The target is a sugar phosphate isomerase/epimerase from Desulfovibrio.

Target sequence: MAAPSFVIPGTVRENCALLRKSFPEVGLLLFETQACLDYGPGDLPGPGEFPELRFHAHLPLDLPWDAGLERIAAILAALLAKVAHLKPWGWVLHPPPPQMDLAKLAQVFARLGVDPADVLLENTREQDLAGIWEQAARAGFSVCLDLGHLLAYDQKDALALPGLWPRTRLLHLNAPGPGGRHESLARLDDQDRATLAAMLARFTPGGVVLLEVFDPARLEESLNVLAQSAGRILEHP

Starting nanobody (VHH) sequence: QLQLVESGGGLVQAGGSMRLSCAASRNLDDIMAGWHRQAPGKQRELVAKIGPDGQSYADSVKGRFTISRDNTKNTVYLQMNSLKVEDTAVYYCAAQDDERGLTYWGQGTQVTVSS

Predicted structure:
Amino acid sequence: MAAPSFVIPGTVRENCALLRKSFPEVGLLLFETQACLDYGPGDLPGPGEFPELRFHAHLPLDLPWDAGLERIAAILAALLAKVAHLKPWGWVLHPPPPQMDLAKLAQVFARLGVDPADVLLENTREQDLAGIWEQAARAGFSVCLDLGHLLAYDQKDALALPGLWPRTRLLHLNAPGPGGRHESLARLDDQDRATLAAMLARFTPGGVVLLEVFDPARLEESLNVLAQSAGRILEHP
Amino acid sequence: QLQLVESGGGLVQAGGSMRLSCAASRNLDDIMAGWHRQAPGKQRELVAKIGPDGQSYADSVKGRFTISRDNTKNTVYLQMNSLKVEDTAVYYCAAQDDERGLTYWGQGTQVTVSS
């Protein structure tokens, strides 16, 4: 179970200090490239500061794909170095434009010391994974499935992609809200809760669930809904 | 970009009151905002926050400090009553932007409480 690195108006370090009380893992939201490259001492947890926390990271939303893979590689190298002391096990990435050669992108990650299996492509508004899945699987990428995107953008067909579930290592759980806001799982109707339950039943043991909501009240509500969904699964073997 | 500008700091006697203001460059509706402070030689600490679901306070300021906001002026306030020498610090306004995964910070305003 993981929480995002922004649930209070503070630094990533201050958010981790709060979240470590209730979560074994934090997803580092590195959404804006330059702001994350500008992090200094005290913005992130120090080496060994929170030894019980595990980390994964979400790579930036503003990567300049049109500038080419060598520019992307330089940005990734700098970001990886910025958070190396936190030892993220996985890297969530919004897929590049569909014309991008994913085998070459996997080679970029490998040169940087990142196994492509630790890079998790996420379904987004722009890319539901279905069109790139064969290439992504051949390149050795893993998957992050976002429930809010599946529901908001009508992407449930992606759940049936051959070989998807053994490669799915992370779930982003949220309900879609107005203006693309991430709402508590309590906002899911019965049909959408059934989708959540089906995903949890298919999800590989040892995978990570991120409650992708950005305040403590929505986190608490979503934990309660998730606990009920897990209990329902156990009641119906 | 979100810009935050604090004002209202200065010198005050112990037992006195002071109100800090944080003017934002755009609407703060549905945004989590807060006040931090950093005393000399100490780590910065969150003292109050306000969001769509209400307010919360650090134990050291509960009952003495009140955070509020005026969305028509894009401004967050910290009303500080019953001030103690221990409240002497630089106070920073912060606002969370979850779409960008960032917290924006003001430059800070000095509060000095004299005995």

None of these binders has been made or assayed, so structures and outcomes alike are predictions.

The first step changes glycine 101 to alanine and leucine 102 to arginine in the binder's CDR3 (numbering is sequential along each chain). Gly101 grazes target Phe6, Leu29, Phe31 and Tyr39, while Leu102 rests against target Glu32 and Ala35. With both installed, the nanobody is predicted to be a far superior binder, and they are carried forward. Ala101 settles against Phe6, Leu29 and Phe31, and Arg102 forms a salt bridge with Glu32 while still touching Ala35. Either the added hydrophobic packing or the charge pairing could be responsible.

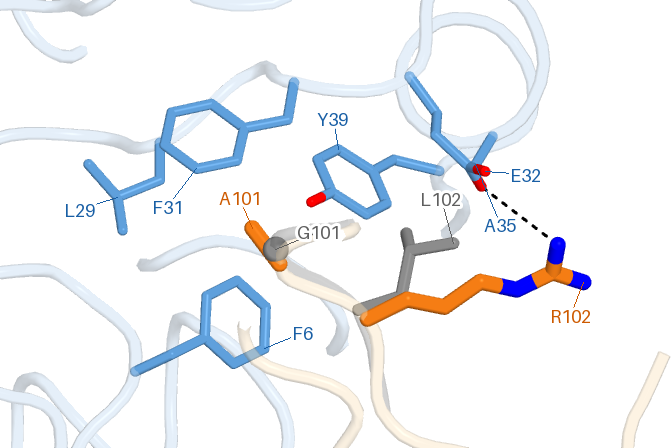
Glycine 101 to alanine and leucine 102 to arginine near target Phe6, Phe31 and Glu32, with old side chains gray, new ones orange and target residues blue. The close-ups each come from a single predicted structure, whose polar contacts are dashed; the text counts only contacts that most of the models share.

Next come glycine 34 to aspartate in CDR1 and arginine 100 to lysine in CDR3. Gly34 lightly touches target Pro9, and Arg100 makes a salt bridge with target Glu32. The pair is worth a look because it severely impairs predicted binding, so it is dropped. No reliable bound arrangement emerges. Burying a carboxylate beside proline could be costly, but lysine may also be a poor replacement for arginine.

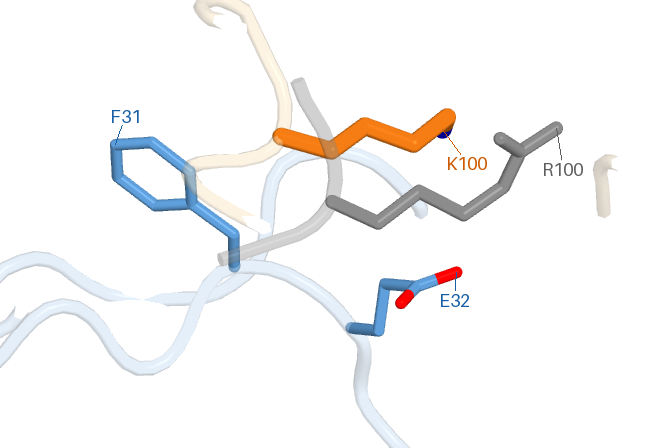
Arginine 100 to lysine, with target Phe31 and Glu32.

The following step takes aspartate 53 to leucine in CDR2 and alanine 95 to glycine in CDR3. Asp53 pairs with target Arg218 but sits near the like-charged target Asp215, and Ala95 brushes target Pro9. What happens to modelled binding is that it stays about level, and neither is kept. Leu53 leans on Arg218, while Gly95 has no consistent contact. Removing the charge may give up an attraction and a repulsion that roughly cancel.

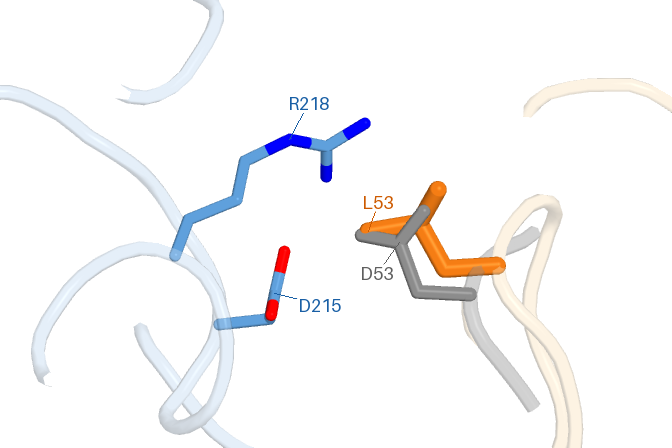
Aspartate 53 to leucine, with target Asp215 and Arg218.

Now consider alanine 101 to tyrosine and arginine 102 to tryptophan. Ala101 sits against target Phe6, Leu29 and Phe31, and Arg102 pairs with target Glu32. With these in place, the binder is expected to prove far inferior to the best design so far, which stands. The variant cannot be placed on the target with confidence. Two large rings probably crowd this surface, and tryptophan cannot supply the salt bridge.

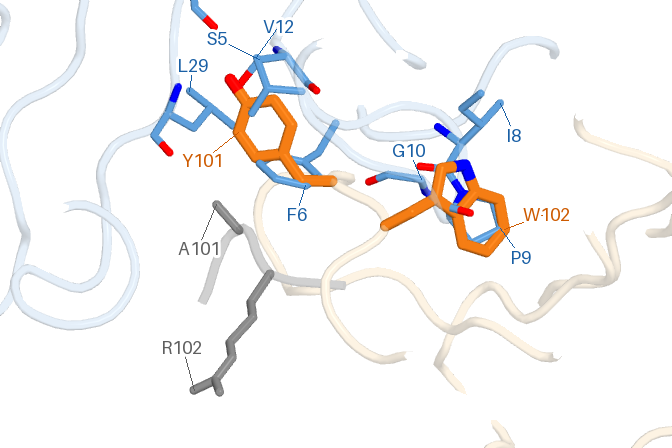
Alanine 101 to tyrosine and arginine 102 to tryptophan, overlaid on the earlier design's pose near target Phe6, Ile8, Pro9 and Leu29.

Another CDR3 step changes glutamine 96 to lysine and alanine 101 to leucine. Gln96 contacts target Phe6 and Pro9 and hydrogen bonds to the backbone of Phe6 and Ile8, while Ala101 occupies its hydrophobic patch. These substitutions hardly move predicted binding and are set aside. Lys96 lies along target residues Phe6 to Pro9 and bonds to the Phe214 backbone, and Leu101 meets target Phe6, Phe31 and Phe214. Gains may be offset elsewhere, since binder Arg44 and Asp53 lose their salt bridges.

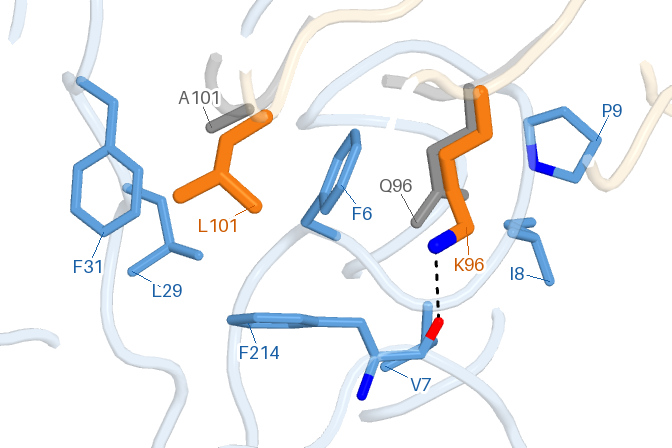
Glutamine 96 to lysine and alanine 101 to leucine, with target Phe6 through Pro9, Phe31 and Phe214.

Then CDR1 aspartate 30 to asparagine is paired with alanine 101 to proline. Asp30 only just reaches target Arg181, and Ala101 touches target Phe6, Leu29 and Phe31. Computed binding more or less stays put, so the design is unchanged. Asn30 rests on Arg181, and Pro101 exchanges Phe6 for target Phe214. Binder Asp98 gains a salt bridge to Arg181 as binder Arg44 loses one to target Glu14, which suggests an even trade.

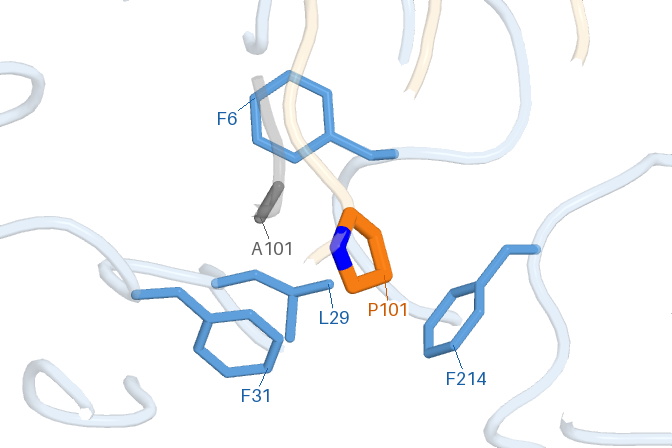
Alanine 101 to proline, with target Phe6, Leu29, Phe31 and Phe214.

The next step combines alanine 94 to serine with alanine 101 to leucine. These CDR3 alanines lie against target Pro9 and the patch around target Phe31, respectively. With both installed, the prediction is a much poorer binder, and they are discarded. There is no dependable pose to inspect. Leu101 is tolerated alongside Lys96, so suspicion falls on a polar hydroxyl beside Pro9, although serine is never tried alone.

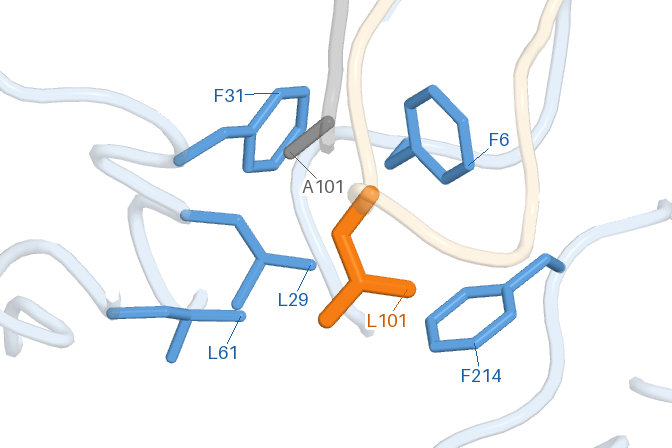
Alanine 101 to leucine, with target Phe6, Leu29, Phe31, Leu61 and Phe214.

In CDR1, alanine 33 to valine alters a residue that skims target Pro9. It deserves attention because it improves predicted binding, and it joins the best design so far. Val33 touches Pro9 just as lightly, so the contacts don't explain the gain. The branched side chain might steady the nanobody's own structure.

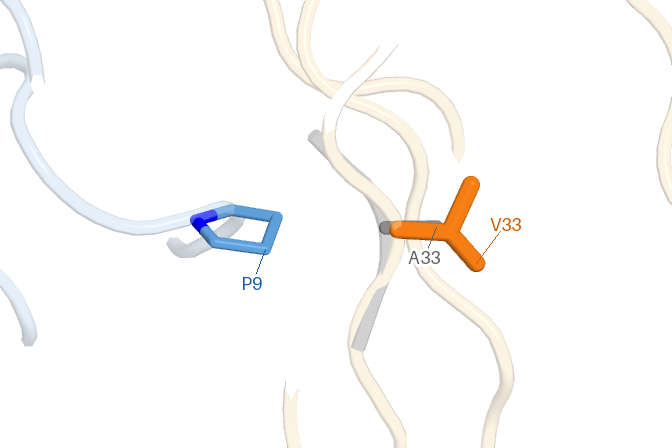
Alanine 33 to valine, with target Pro9.

Glycine 51 to leucine adds a side chain at a CDR2 position with no lasting target contact. Modelled binding goes down, so glycine stays. Leu51 presses against target Asp215, binder Asp53 no longer sits close to that charge, and binder Met32 reaches target Ile8. Those apparent gains may be outweighed by covering a carboxylate with a greasy group, or by losing glycine's backbone freedom.

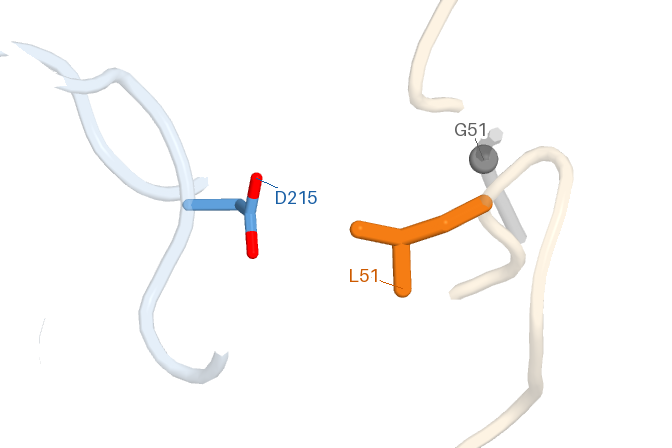
Glycine 51 to leucine, with target Asp215.

Next are methionine 32 to serine in CDR1 and glutamine 96 to leucine. Met32 contacts target Pro9 and Asp215. In this design Gln96 touches target Phe6 and Pro9 and hydrogen bonds to the Phe214 backbone. With the pair installed, the binder is expected to prove far superior, and both are kept. Ser32 only brushes Pro9, while Leu96 covers target Phe6, Val7, Ile8 and Pro9. Lys96 reaches the same stretch in an earlier step with no net gain, so an uncharged side chain may suit it better. Trimming position 32 could also contribute.

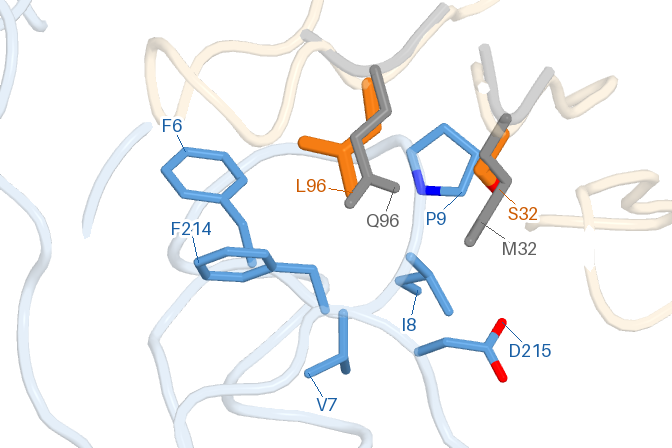
Glutamine 96 to leucine and methionine 32 to serine, with target Phe6 through Pro9, Phe214 and Asp215.

Aspartate 30 to glutamate lengthens a side chain that scarcely reaches target Arg181. This one is instructive because it leaves predicted binding about where it is, and it is not adopted. Glu30 does form a salt bridge with Arg181. Perhaps the attraction only repays the cost of ordering and desolvating two flexible side chains.

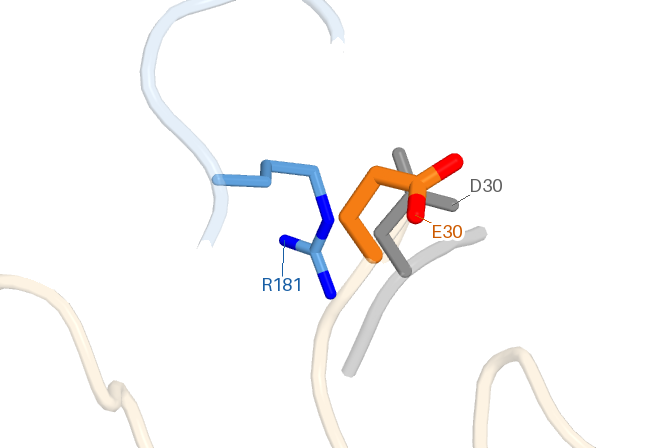
Aspartate 30 to glutamate, with target Arg181.

Aspartate 30 to glutamate then returns with threonine 103 to tyrosine in CDR3. Asp30 grazes target Arg181, while Thr103 fits against target Pro9 and Gly10 and hydrogen bonds to the Gly10 backbone. What happens to predicted binding is that it falls steeply, and the pair is rejected. No convincing pose results. Since Glu30 alone is about neutral, tyrosine is the likely cause, probably being too large to reproduce threonine's close fit.

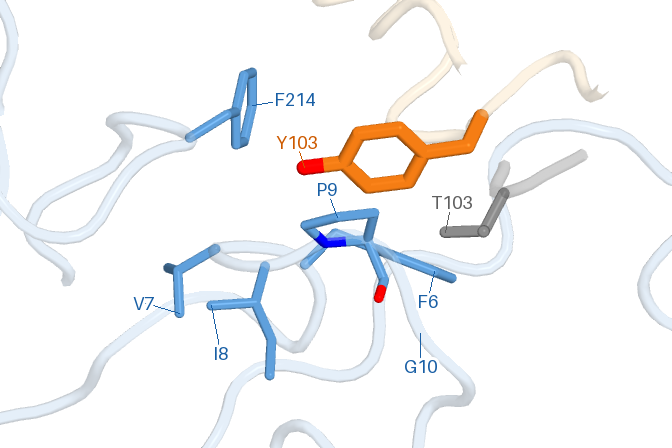
Threonine 103 to tyrosine, with target Phe6 through Gly10 and Phe214.

Threonine 103 to glutamine changes that same contact with target Pro9 and Gly10 on its own. With glutamine installed, the modelled binder is far inferior, so threonine remains. Gln103 touches target Phe6, Gly10 and Thr11 and bonds to the Thr11 backbone. It gives up the Pro9 contact and the Gly10 hydrogen bond, which suggests that their particular geometry matters.

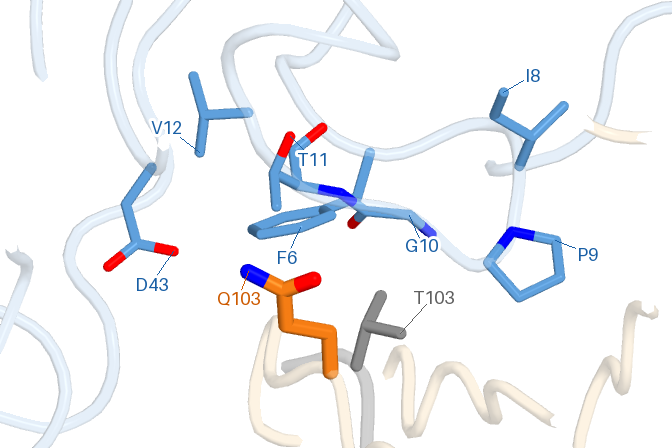
Threonine 103 to glutamine, with target Phe6, Pro9, Gly10 and Thr11.

Back in CDR1, serine 32 to tyrosine and valine 33 to isoleucine enlarge two residues in faint contact with target Pro9. The step is worth noting because it greatly impairs computed binding, and neither is retained. Tyr32 lies against target Asp215 and hydrogen bonds to target Arg218, Ile33 still skims Pro9, and binder Asp53 loses its packing against Asp215. The ring may disturb CDR2, or isoleucine may fit the nanobody poorly.

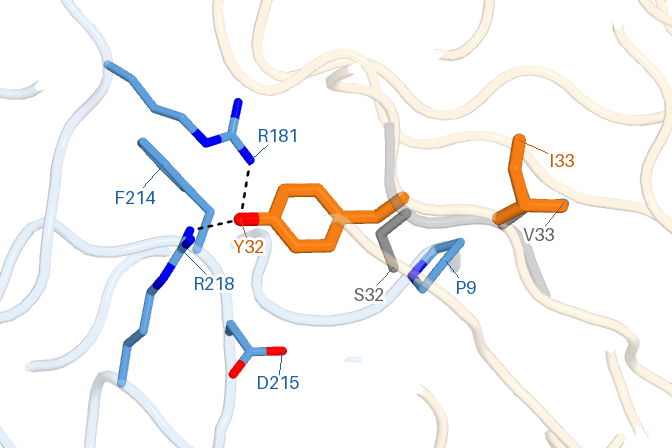
Serine 32 to tyrosine and valine 33 to isoleucine, with target Pro9, Asp215 and Arg218.

Leucine 96 to phenylalanine comes with threonine 103 to isoleucine. Leu96 spans target Phe6 to Pro9, and Thr103 bonds to the target's Gly10 backbone. Expected binding goes sharply down, leaving the best design so far in place. The bound arrangement is too uncertain to read. Isoleucine has threonine's branching but lacks its hydroxyl, which could explain the loss, though phenylalanine may also be too bulky.

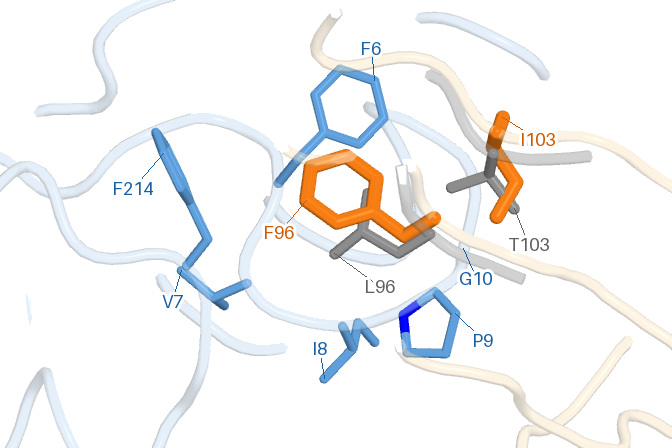
Leucine 96 to phenylalanine and threonine 103 to isoleucine, with target Phe6 through Gly10 and Phe214.

Elsewhere in CDR3, aspartate 98 to methionine accompanies alanine 101 to leucine. Asp98 rests on target Phe214, and Ala101 on target Phe6, Leu29 and Phe31. With these installed, the binder is predicted to be inferior, and both are dropped. Met98 keeps the Phe214 contact, and Leu101 adds Phe214 to alanine's partners. The contacts offer no clear reason for the decline.

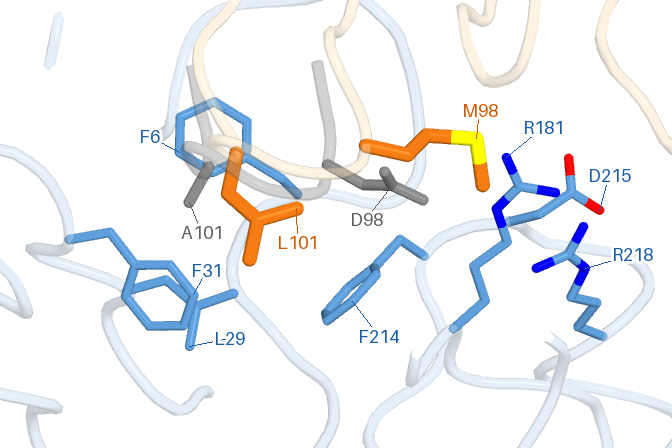
Alanine 101 to leucine and aspartate 98 to methionine, with target Phe6, Leu29, Phe31 and Phe214.

The best design overall carries methionine 32 to serine, alanine 33 to valine, glutamine 96 to leucine, glycine 101 to alanine and leucine 102 to arginine. It has a confidently modelled interface and is predicted to bind far better than the starting nanobody.

Final sequence: QLQLVESGGGLVQAGGSMRLSCAASRNLDDISVGWHRQAPGKQRELVAKIGPDGQSYADSVKGRFTISRDNTKNTVYLQMNSLKVEDTAVYYCAALDDERARTYWGQGTQVTVSS

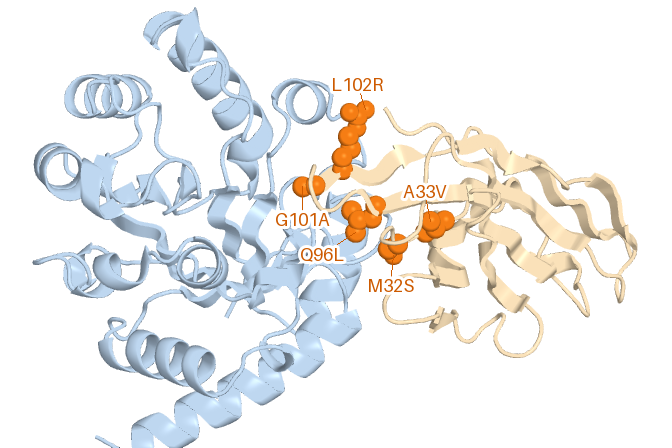
The whole final complex, with the target pale blue, the binder pale orange and side chains that differ from the start as orange spheres.

The predictions favor a binder whose CDR3 fits closely around the target stretch from Phe6 to Gly10. That means an aliphatic leucine at binder position 96, a small alanine at 94, and threonine at 103 for its hydrogen bond to the Gly10 backbone. Alanine at 101 is enough for the target's Phe6, Leu29 and Phe31 patch, and arginines at 100 and 102 complement target Glu32. In CDR1, the favored combination is a small serine at 32 with valine at 33. Around this core, binder His36 bonds to the target's Pro9 backbone, and binder Arg44, Lys49 and Asp53 pair with target Glu14, Asp215 and Arg218, respectively.

The predictions argue most directly against replacing binder Thr103 or putting leucine at 51. Aromatic rings at 32, 96, 101 or 102, aspartate at 34 and serine at 94 also look risky, though each is seen only alongside another substitution. An extra contact or salt bridge is not enough by itself to raise predicted affinity for this target.